The target was a DUF2969 domain-containing protein from Lactococcus: MSKKKDTEIEIVETDFGATLKVGTKTVAEITEEEAGSFSVAVNAKNIATVNSFDAALEEAIKAYNLSV

The starting design was a 93-residue minibinder: SLHELEASFRHERKDGSPMSVKIQVGKSKYITLSVMLRIGGVWRALNMAISEELARELKKMIEEAKTVEDKDKLFDIFMKIVEERKKEMAAEQ

This is the structural model for those sequences.
């Protein structure tokens, strides 16, 4: 069974949130829908809505880790 | 279960450098250490596959960190882990 390699995830901040990338591939999107409300999307599917950017980032990383 | 090894740590040093860390068990029973931190105004995250032994050790450190000084020291430990793993990744090139 091959061991999962360590992965650097780039977090590219945008005017409305952030895009998470592994290499050139977008693996998650964070969008501030309104003040204090952040949606997290993976494969164009909303998987969480949280009340801070830090929490959104954690949910995005969590979702990526569960997918691989 | 391996899920007992899951943990999280959040800390911001006095200089305003926030860090978020998670230990998480994935579908294939891999244990992942995720370190998210902001350096020089830029967020970065490193996902690392870690052993059960290391996960248990780090979880214990997280649970035992009570004071700001404890958490500053733990922050530095996670920074060191990230830097060492990044060096190993670069050496594989």
């Amino acid at each position: 069974m091959s061991k999962k390699k360590d992965t650097e995830i780039e977090i590219v901040e945008t005017d409305f949130g952030a895009t998470l990338k592994v290499g050139t591939k977008t693996v998650a999107e964070i969008t501030e829908e309104e003040a204090g409300s952040f949606s997290v999307a993976v494969n164009a599917k909303n998987i969480a809505t949280v009340n801070s950017f830090d929490a959104a980032l954690e949910e995005a990383i969590k979702a990526y880790n569960l997918s691989v | 279960s391996l899920h007992e090894l899951e943990a999280s740590f959040r800390h911001e040093r006095k200089d305003g450098s926030p860090m978020s860390v998670k230990i998480q068990v994935g579908k294939s029973k891999y244990i992942t250490l995720s370190v998210m931190l902001r350096i020089g105004g830029v967020w970065r995250a490193l996902n690392m596959a870690i052993s059960e032994e290391l996960a248990r050790e780090l979880k214990k450190m997280i649970e035992e960190a009570k004071t700001v000084e404890d958490k500053d020291k733990l922050f530095d430990i996670f920074m060191k882990i990230v830097e060492e793993r990044k060096k190993e990744m670069a050496a594989e090139q």

The site comprised a target strand (Thr7 to Glu13), the loop before it, and a helix running from Phe53 to Ser67. Binder strand 4 paired with the target strand through backbone hydrogen bonds from Ala45 and Asn47, while its Trp43 lay against target Ile11, Phe53 and Leu57. Binder strands 1 to 3 faced the target helix, meeting Leu57, Glu58, Ile61, Lys62 and Asn65, and binder helix 2 formed salt bridges with target Asp6 and Glu8.

All structures and effects on binding were computed, not measured. Each mutant was compared with its parent, the best design up to that point.

Met48Lys, in binder strand 4, ranked about the same as the starting design. Methionine had rested against target Asp6, and lysine did likewise, forming no salt bridge despite its complementary charge. Binder Met89 gained a contact with target Thr7, but the mutation was not retained.

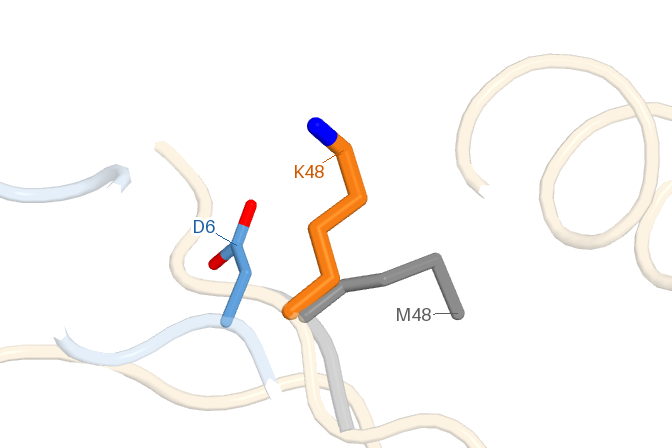
Met48Lys beside target Asp6, with the old side chain in gray, the new one in orange and target residues in blue. Here and below, any dashes link polar atoms that lie close in one sampled model; a bond that most other predictions lack is treated as absent in the text.

Ala49Ile also left the ranking essentially unchanged. This strand 4 residue hydrogen-bonded to target Asp6 through its backbone, an interaction that was equally available to the larger isoleucine.

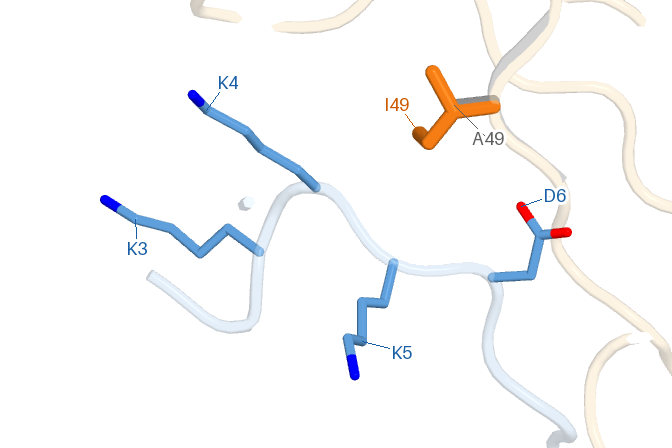
Ala49Ile with target Lys3, Lys4, Lys5 and Asp6.

The Glu92Leu mutant, altered in binder helix 2, scored level with the parent. Glutamate had only grazed target Lys5, and leucine made no lasting contact, suggesting that the charge had contributed little at this edge of the site.

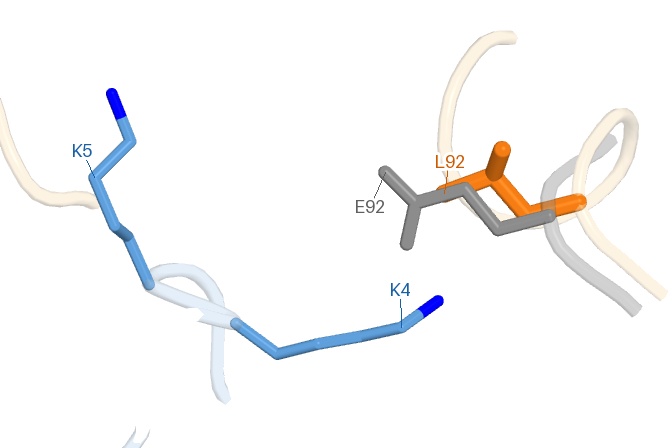
Glu92Leu near target Lys4 and Lys5.

Leu46Phe, in strand 4, had no clear effect on the modelled interaction. Both side chains lay against target Glu8. Binder Ala45 gained contact with target Ile61, while binder Ser20 stopped packing against target Glu58 and binder Lys86 lost its salt bridge to Glu8. These changes may have offset one another.

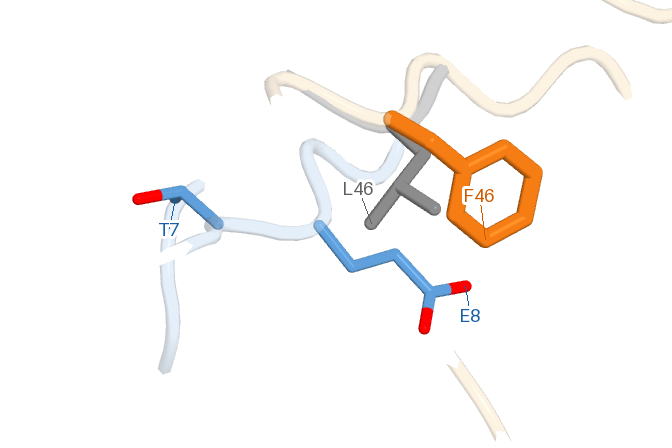
Leu46Phe with target Thr7 and Glu8.

Met48Ile ranked alongside the parent. Isoleucine kept the contact with target Asp6, although packing between binder Ser20 and target Glu58 was lost. With methionine, lysine and isoleucine performing alike, position 48 appeared tolerant of both charge and branching.

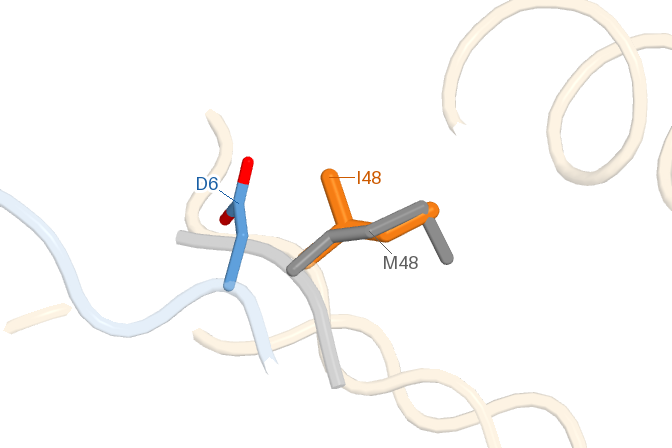
Met48Ile beside target Asp6.

Thr67Ser, in a binder loop, made no appreciable difference to the ranking. Neither residue engaged the target consistently, and a lost contact between binder Met36 and target Glu58 carried no evident cost.

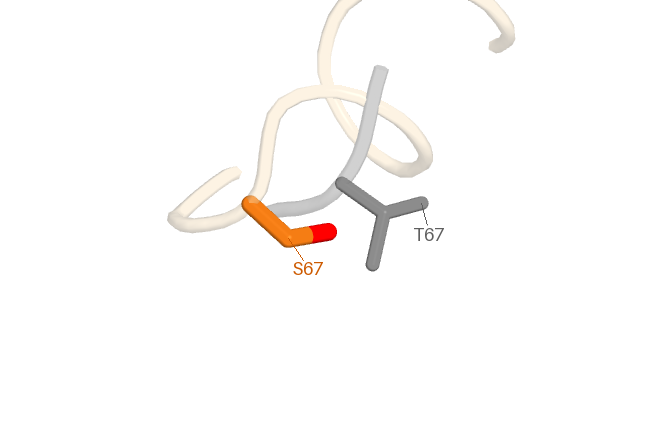
Thr67Ser, with no target residue close enough to be drawn.

With Ala49Val, predicted affinity stayed about the same. The backbone hydrogen bond to target Asp6 persisted, as it had with isoleucine, while binder Met36 lost contact with target Leu57. The starting design remained the parent.

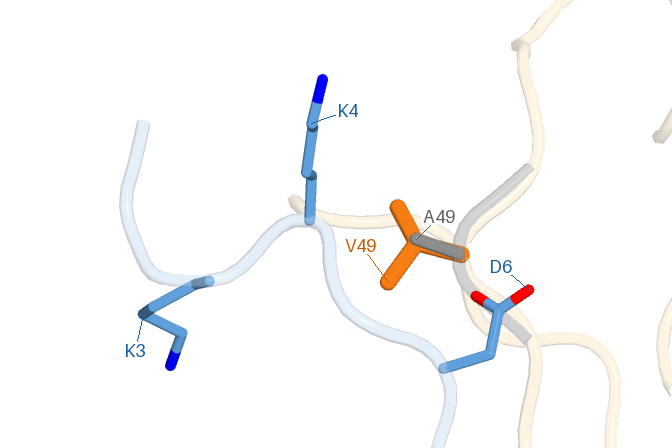
Ala49Val with target Lys3, Lys4 and Asp6.

Met36Gln, in strand 3, ranked lower than the parent and was discarded. Methionine had covered Leu57, Glu58 and Ile61 on the target helix. The mutant could not be placed reliably on the target, so its contacts were uncertain. A polar amide was plausibly a poor match for this largely nonpolar patch, where it would give up water without finding good hydrogen-bonding partners.

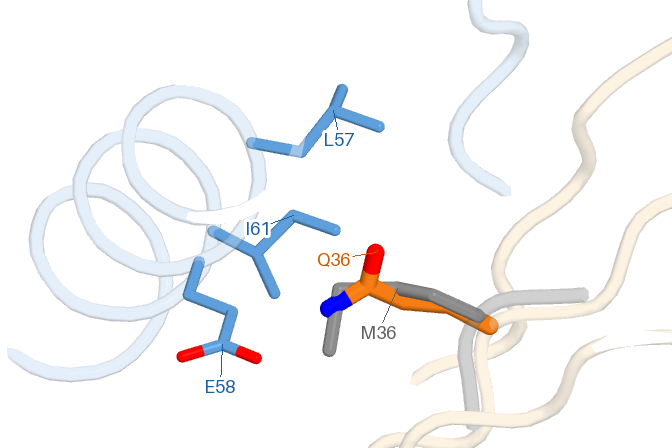
Met36Gln with target Leu57, Glu58 and Ile61.

Thr32Ile, also in strand 3, scored far above the parent. Like threonine, isoleucine packed against target Asn65. The new contacts arose nearby: binder Lys27 met target Ser67, and binder Lys27 and Ser28 formed main-chain hydrogen bonds with the backbone of target Val68. Replacing the hydroxyl with a larger nonpolar group preserved the β-branching that suits a strand, and may have helped seat the adjacent loop against the end of the target helix. This mutant became the parent.

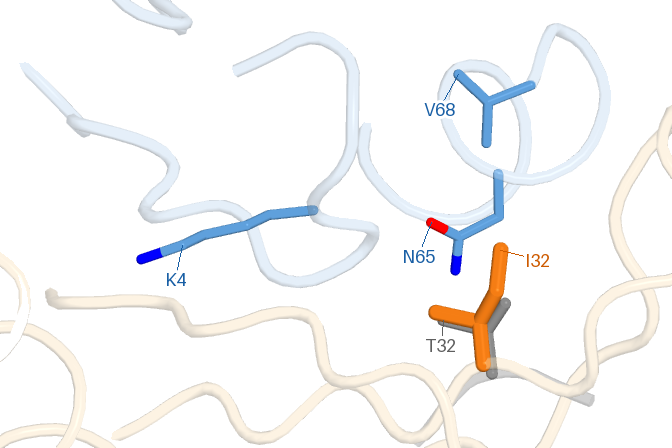
Thr32Ile with target Lys4, Asn65 and Val68.

Adding Lys22Ile, in strand 2, made the modelled interaction much stronger. In the parent, lysine only brushed target Glu58 and Lys62, whereas isoleucine packed against both. Binder Met89 also gained contact with target Asp6, and the bond from binder Ser28 to target Val68 was lost. The aliphatic stems of charged residues can support hydrophobic packing, which probably favored a compact, branched side chain here; removing a positive charge near Lys62 may also have helped. Lys22Ile/Thr32Ile was carried forward.

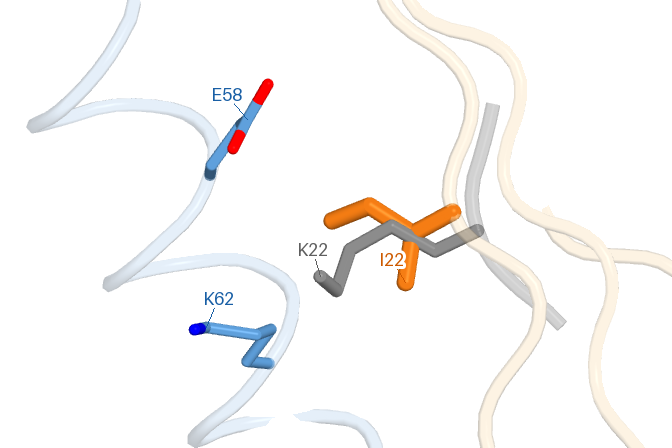
Lys22Ile with target Glu58 and Lys62.

Tyr30Gln, in strand 3, ranked about equal to this new parent. The tyrosine had leaned on target Lys4, while glutamine made only a glancing contact with target Val68, and binder Lys27 no longer packed against Val68. The aromatic ring therefore seemed dispensable, though the parent was kept.

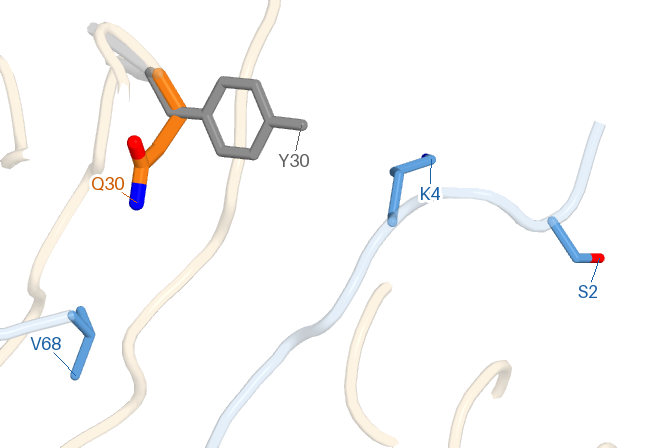
Tyr30Gln with target Ser2, Lys4 and Val68.

Met36Ile was expected to enhance affinity. Isoleucine touched the same target residues as methionine, namely Leu57, Glu58 and Ile61, so new partners did not account for the gain. A less flexible, strand-favoring side chain may have covered the patch at a lower entropic cost while keeping the nonpolar character that glutamine lacked. Lys22Ile/Thr32Ile/Met36Ile became the parent.

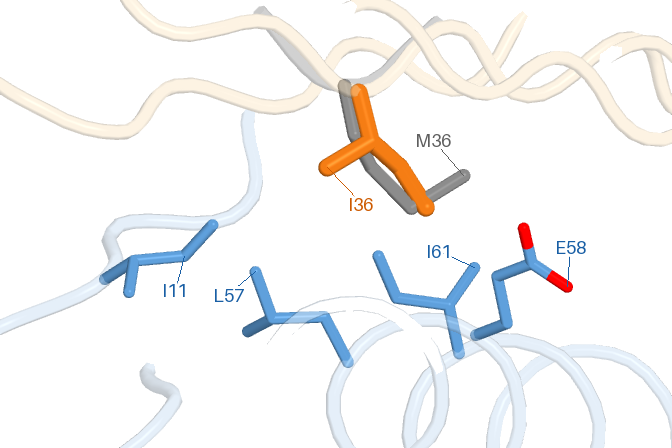
Met36Ile with target Ile11, Leu57, Glu58 and Ile61.

Ser34Gln, in strand 3, ranked far worse and was rejected. Serine had hydrogen-bonded to target Asn65; glutamine gave up that bond and lay against target Ile61 instead. Packing of binder Gln24 on Asn65 and of binder Ile36 on target Leu57 also disappeared. A salt bridge from binder Arg38 to target Glu13 and a contact from binder Asn47 to target Thr7 did not compensate. The longer side chain probably crowded a space between sheet and helix that suited a small hydroxyl.

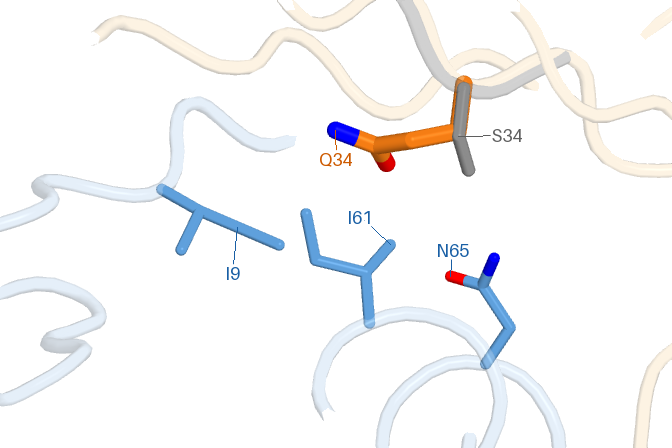
Ser34Gln with target Ile9, Ile61 and Asn65.

Gly26Asp, at the end of strand 2, scored on a par with the parent. Glycine had scarcely reached target Asn65, whereas aspartate formed a salt bridge with target Lys5. Binder Ile32 shifted its contact from Asn65 to Lys5, and binder Gln24 and Lys27 lost their packing on target Asn65 and Ser67, respectively. The new charge pair may merely have balanced these losses along the helix, and it was not adopted.

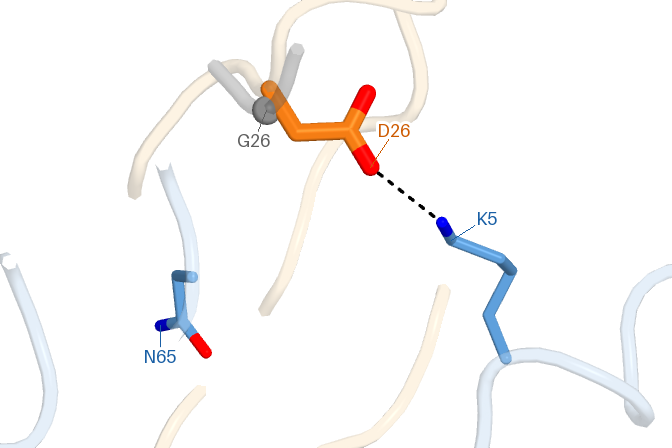
Gly26Asp with target Lys5 and Asn65.

Ala49Val, now made in the triple mutant, again left the ranking about where it was. Valine retained the backbone hydrogen bond to target Asp6 and additionally touched target Lys4, a loop contact that brought no evident benefit.

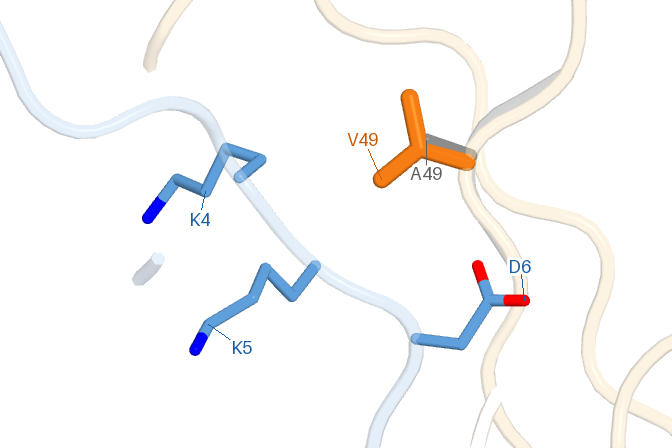
Ala49Val with target Lys4, Lys5 and Asp6.

Arg10Asp, a charge reversal in strand 1, changed the predicted affinity little. It replaced a salt bridge to target Glu58 with a negative charge close to that same glutamate. The contacts did not explain why this went unpenalized, although solvent can screen charges at a protein surface.

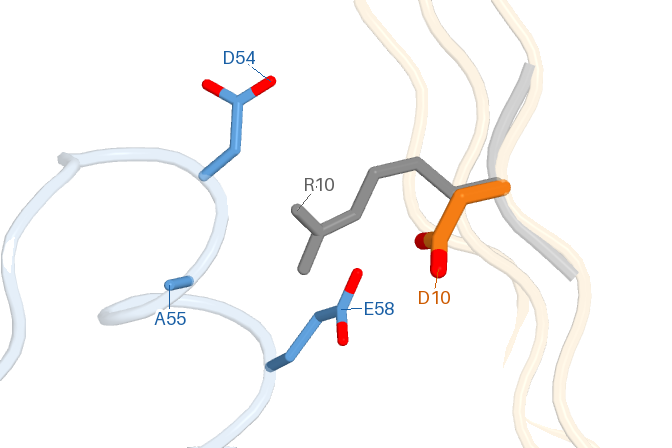
Arg10Asp with target Asp54, Ala55 and Glu58.

Arg10Lys ranked neither clearly higher nor lower. Lysine kept the salt bridge to target Glu58 and added one to target Asp54. Since neither reversing the charge nor extending its pairing mattered, position 10 appeared to contribute little, and arginine stayed.

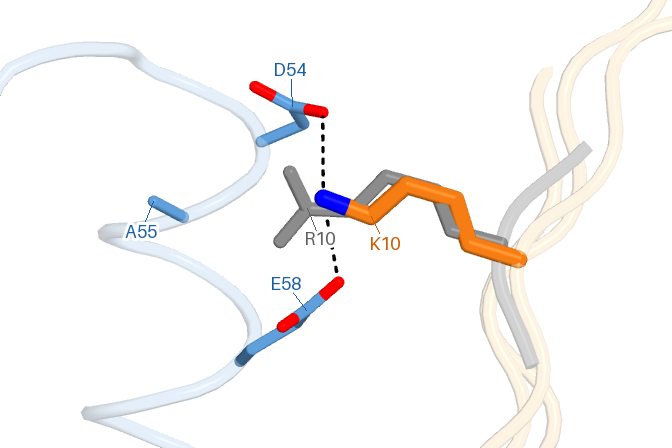
Arg10Lys with target Asp54, Ala55 and Glu58.

With Ile22Tyr, the modelled interaction became much weaker. Tyrosine still lay against target Glu58 and Lys62, but binder Ser20 lost both its hydrogen bond and its packing with Glu58, and binder Ile36 lost contact with target Leu57. The bulky ring may have held the sheet away from the helix. Taken with the result for lysine, this suggested a need for compact nonpolar packing at position 22, and isoleucine was retained.

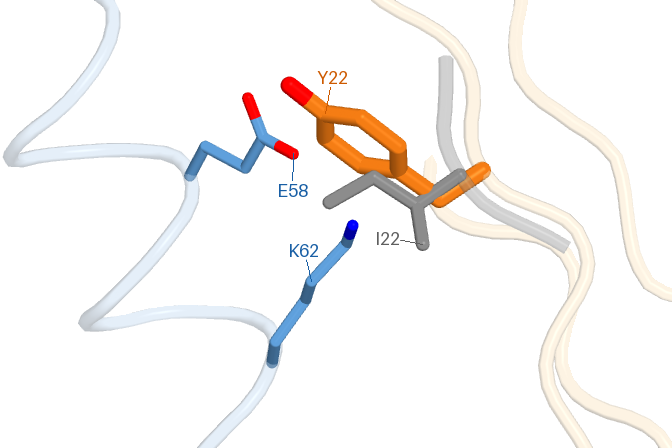
Ile22Tyr with target Glu58 and Lys62.

Ile23Leu scored much like the parent. Neither residue made a persistent target contact, consistent with the alternation of side chains along strand 2, which would point position 23 away from the face used by binder Ile22 and Gln24.

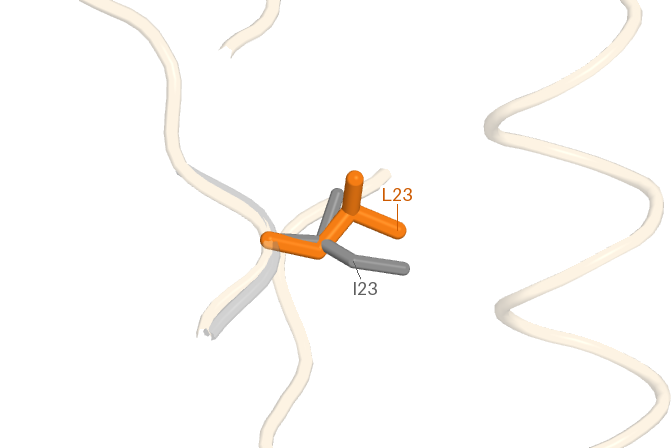
Ile23Leu, with no target residue near enough to be shown.

The best design overall was Lys22Ile/Thr32Ile/Met36Ile, which ranked far above the starting design and had a confidently predicted interface: SLHELEASFRHERKDGSPMSVIIQVGKSKYIILSVILRIGGVWRALNMAISEELARELKKMIEEAKTVEDKDKLFDIFMKIVEERKKEMAAEQ

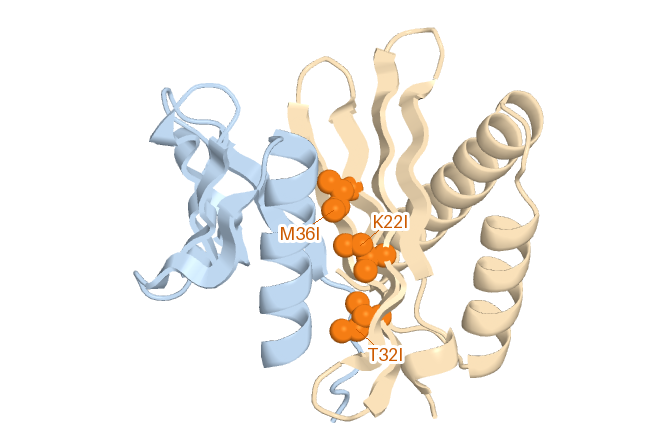
The final complex, with the target in pale blue, the binder in pale orange and the side chains that differ from the start as orange spheres.

Taken together, the predictions favored a binder sheet that presented compact, β-branched, nonpolar side chains to the target helix. Isoleucine was preferred at binder position 22 against target Glu58 and Lys62, at position 32 against Asn65, and at position 36 against Leu57, Glu58 and Ile61. Among these, a small polar residue suited position 34, where serine joined binder Gln24 and Asn47 in hydrogen-bonding to target Asn65. The strand pairing through binder Ala45 and Asn47, the aromatic packing of Trp43, and the salt bridges from Arg85 and Lys86 were present in both the starting and final designs, although no mutant tested those residues directly.

The predictions disfavored a polar amide at binder position 36, a longer side chain such as glutamine at 34, and lysine or a bulky tyrosine at 22. They were largely indifferent to added salt bridges from positions 10 and 26, and to the substitutions tried at 23, 30, 46, 48, 49, 67 and 92. Against this target, a close fit along the helix appeared to matter more for predicted affinity than additional charge pairs around it.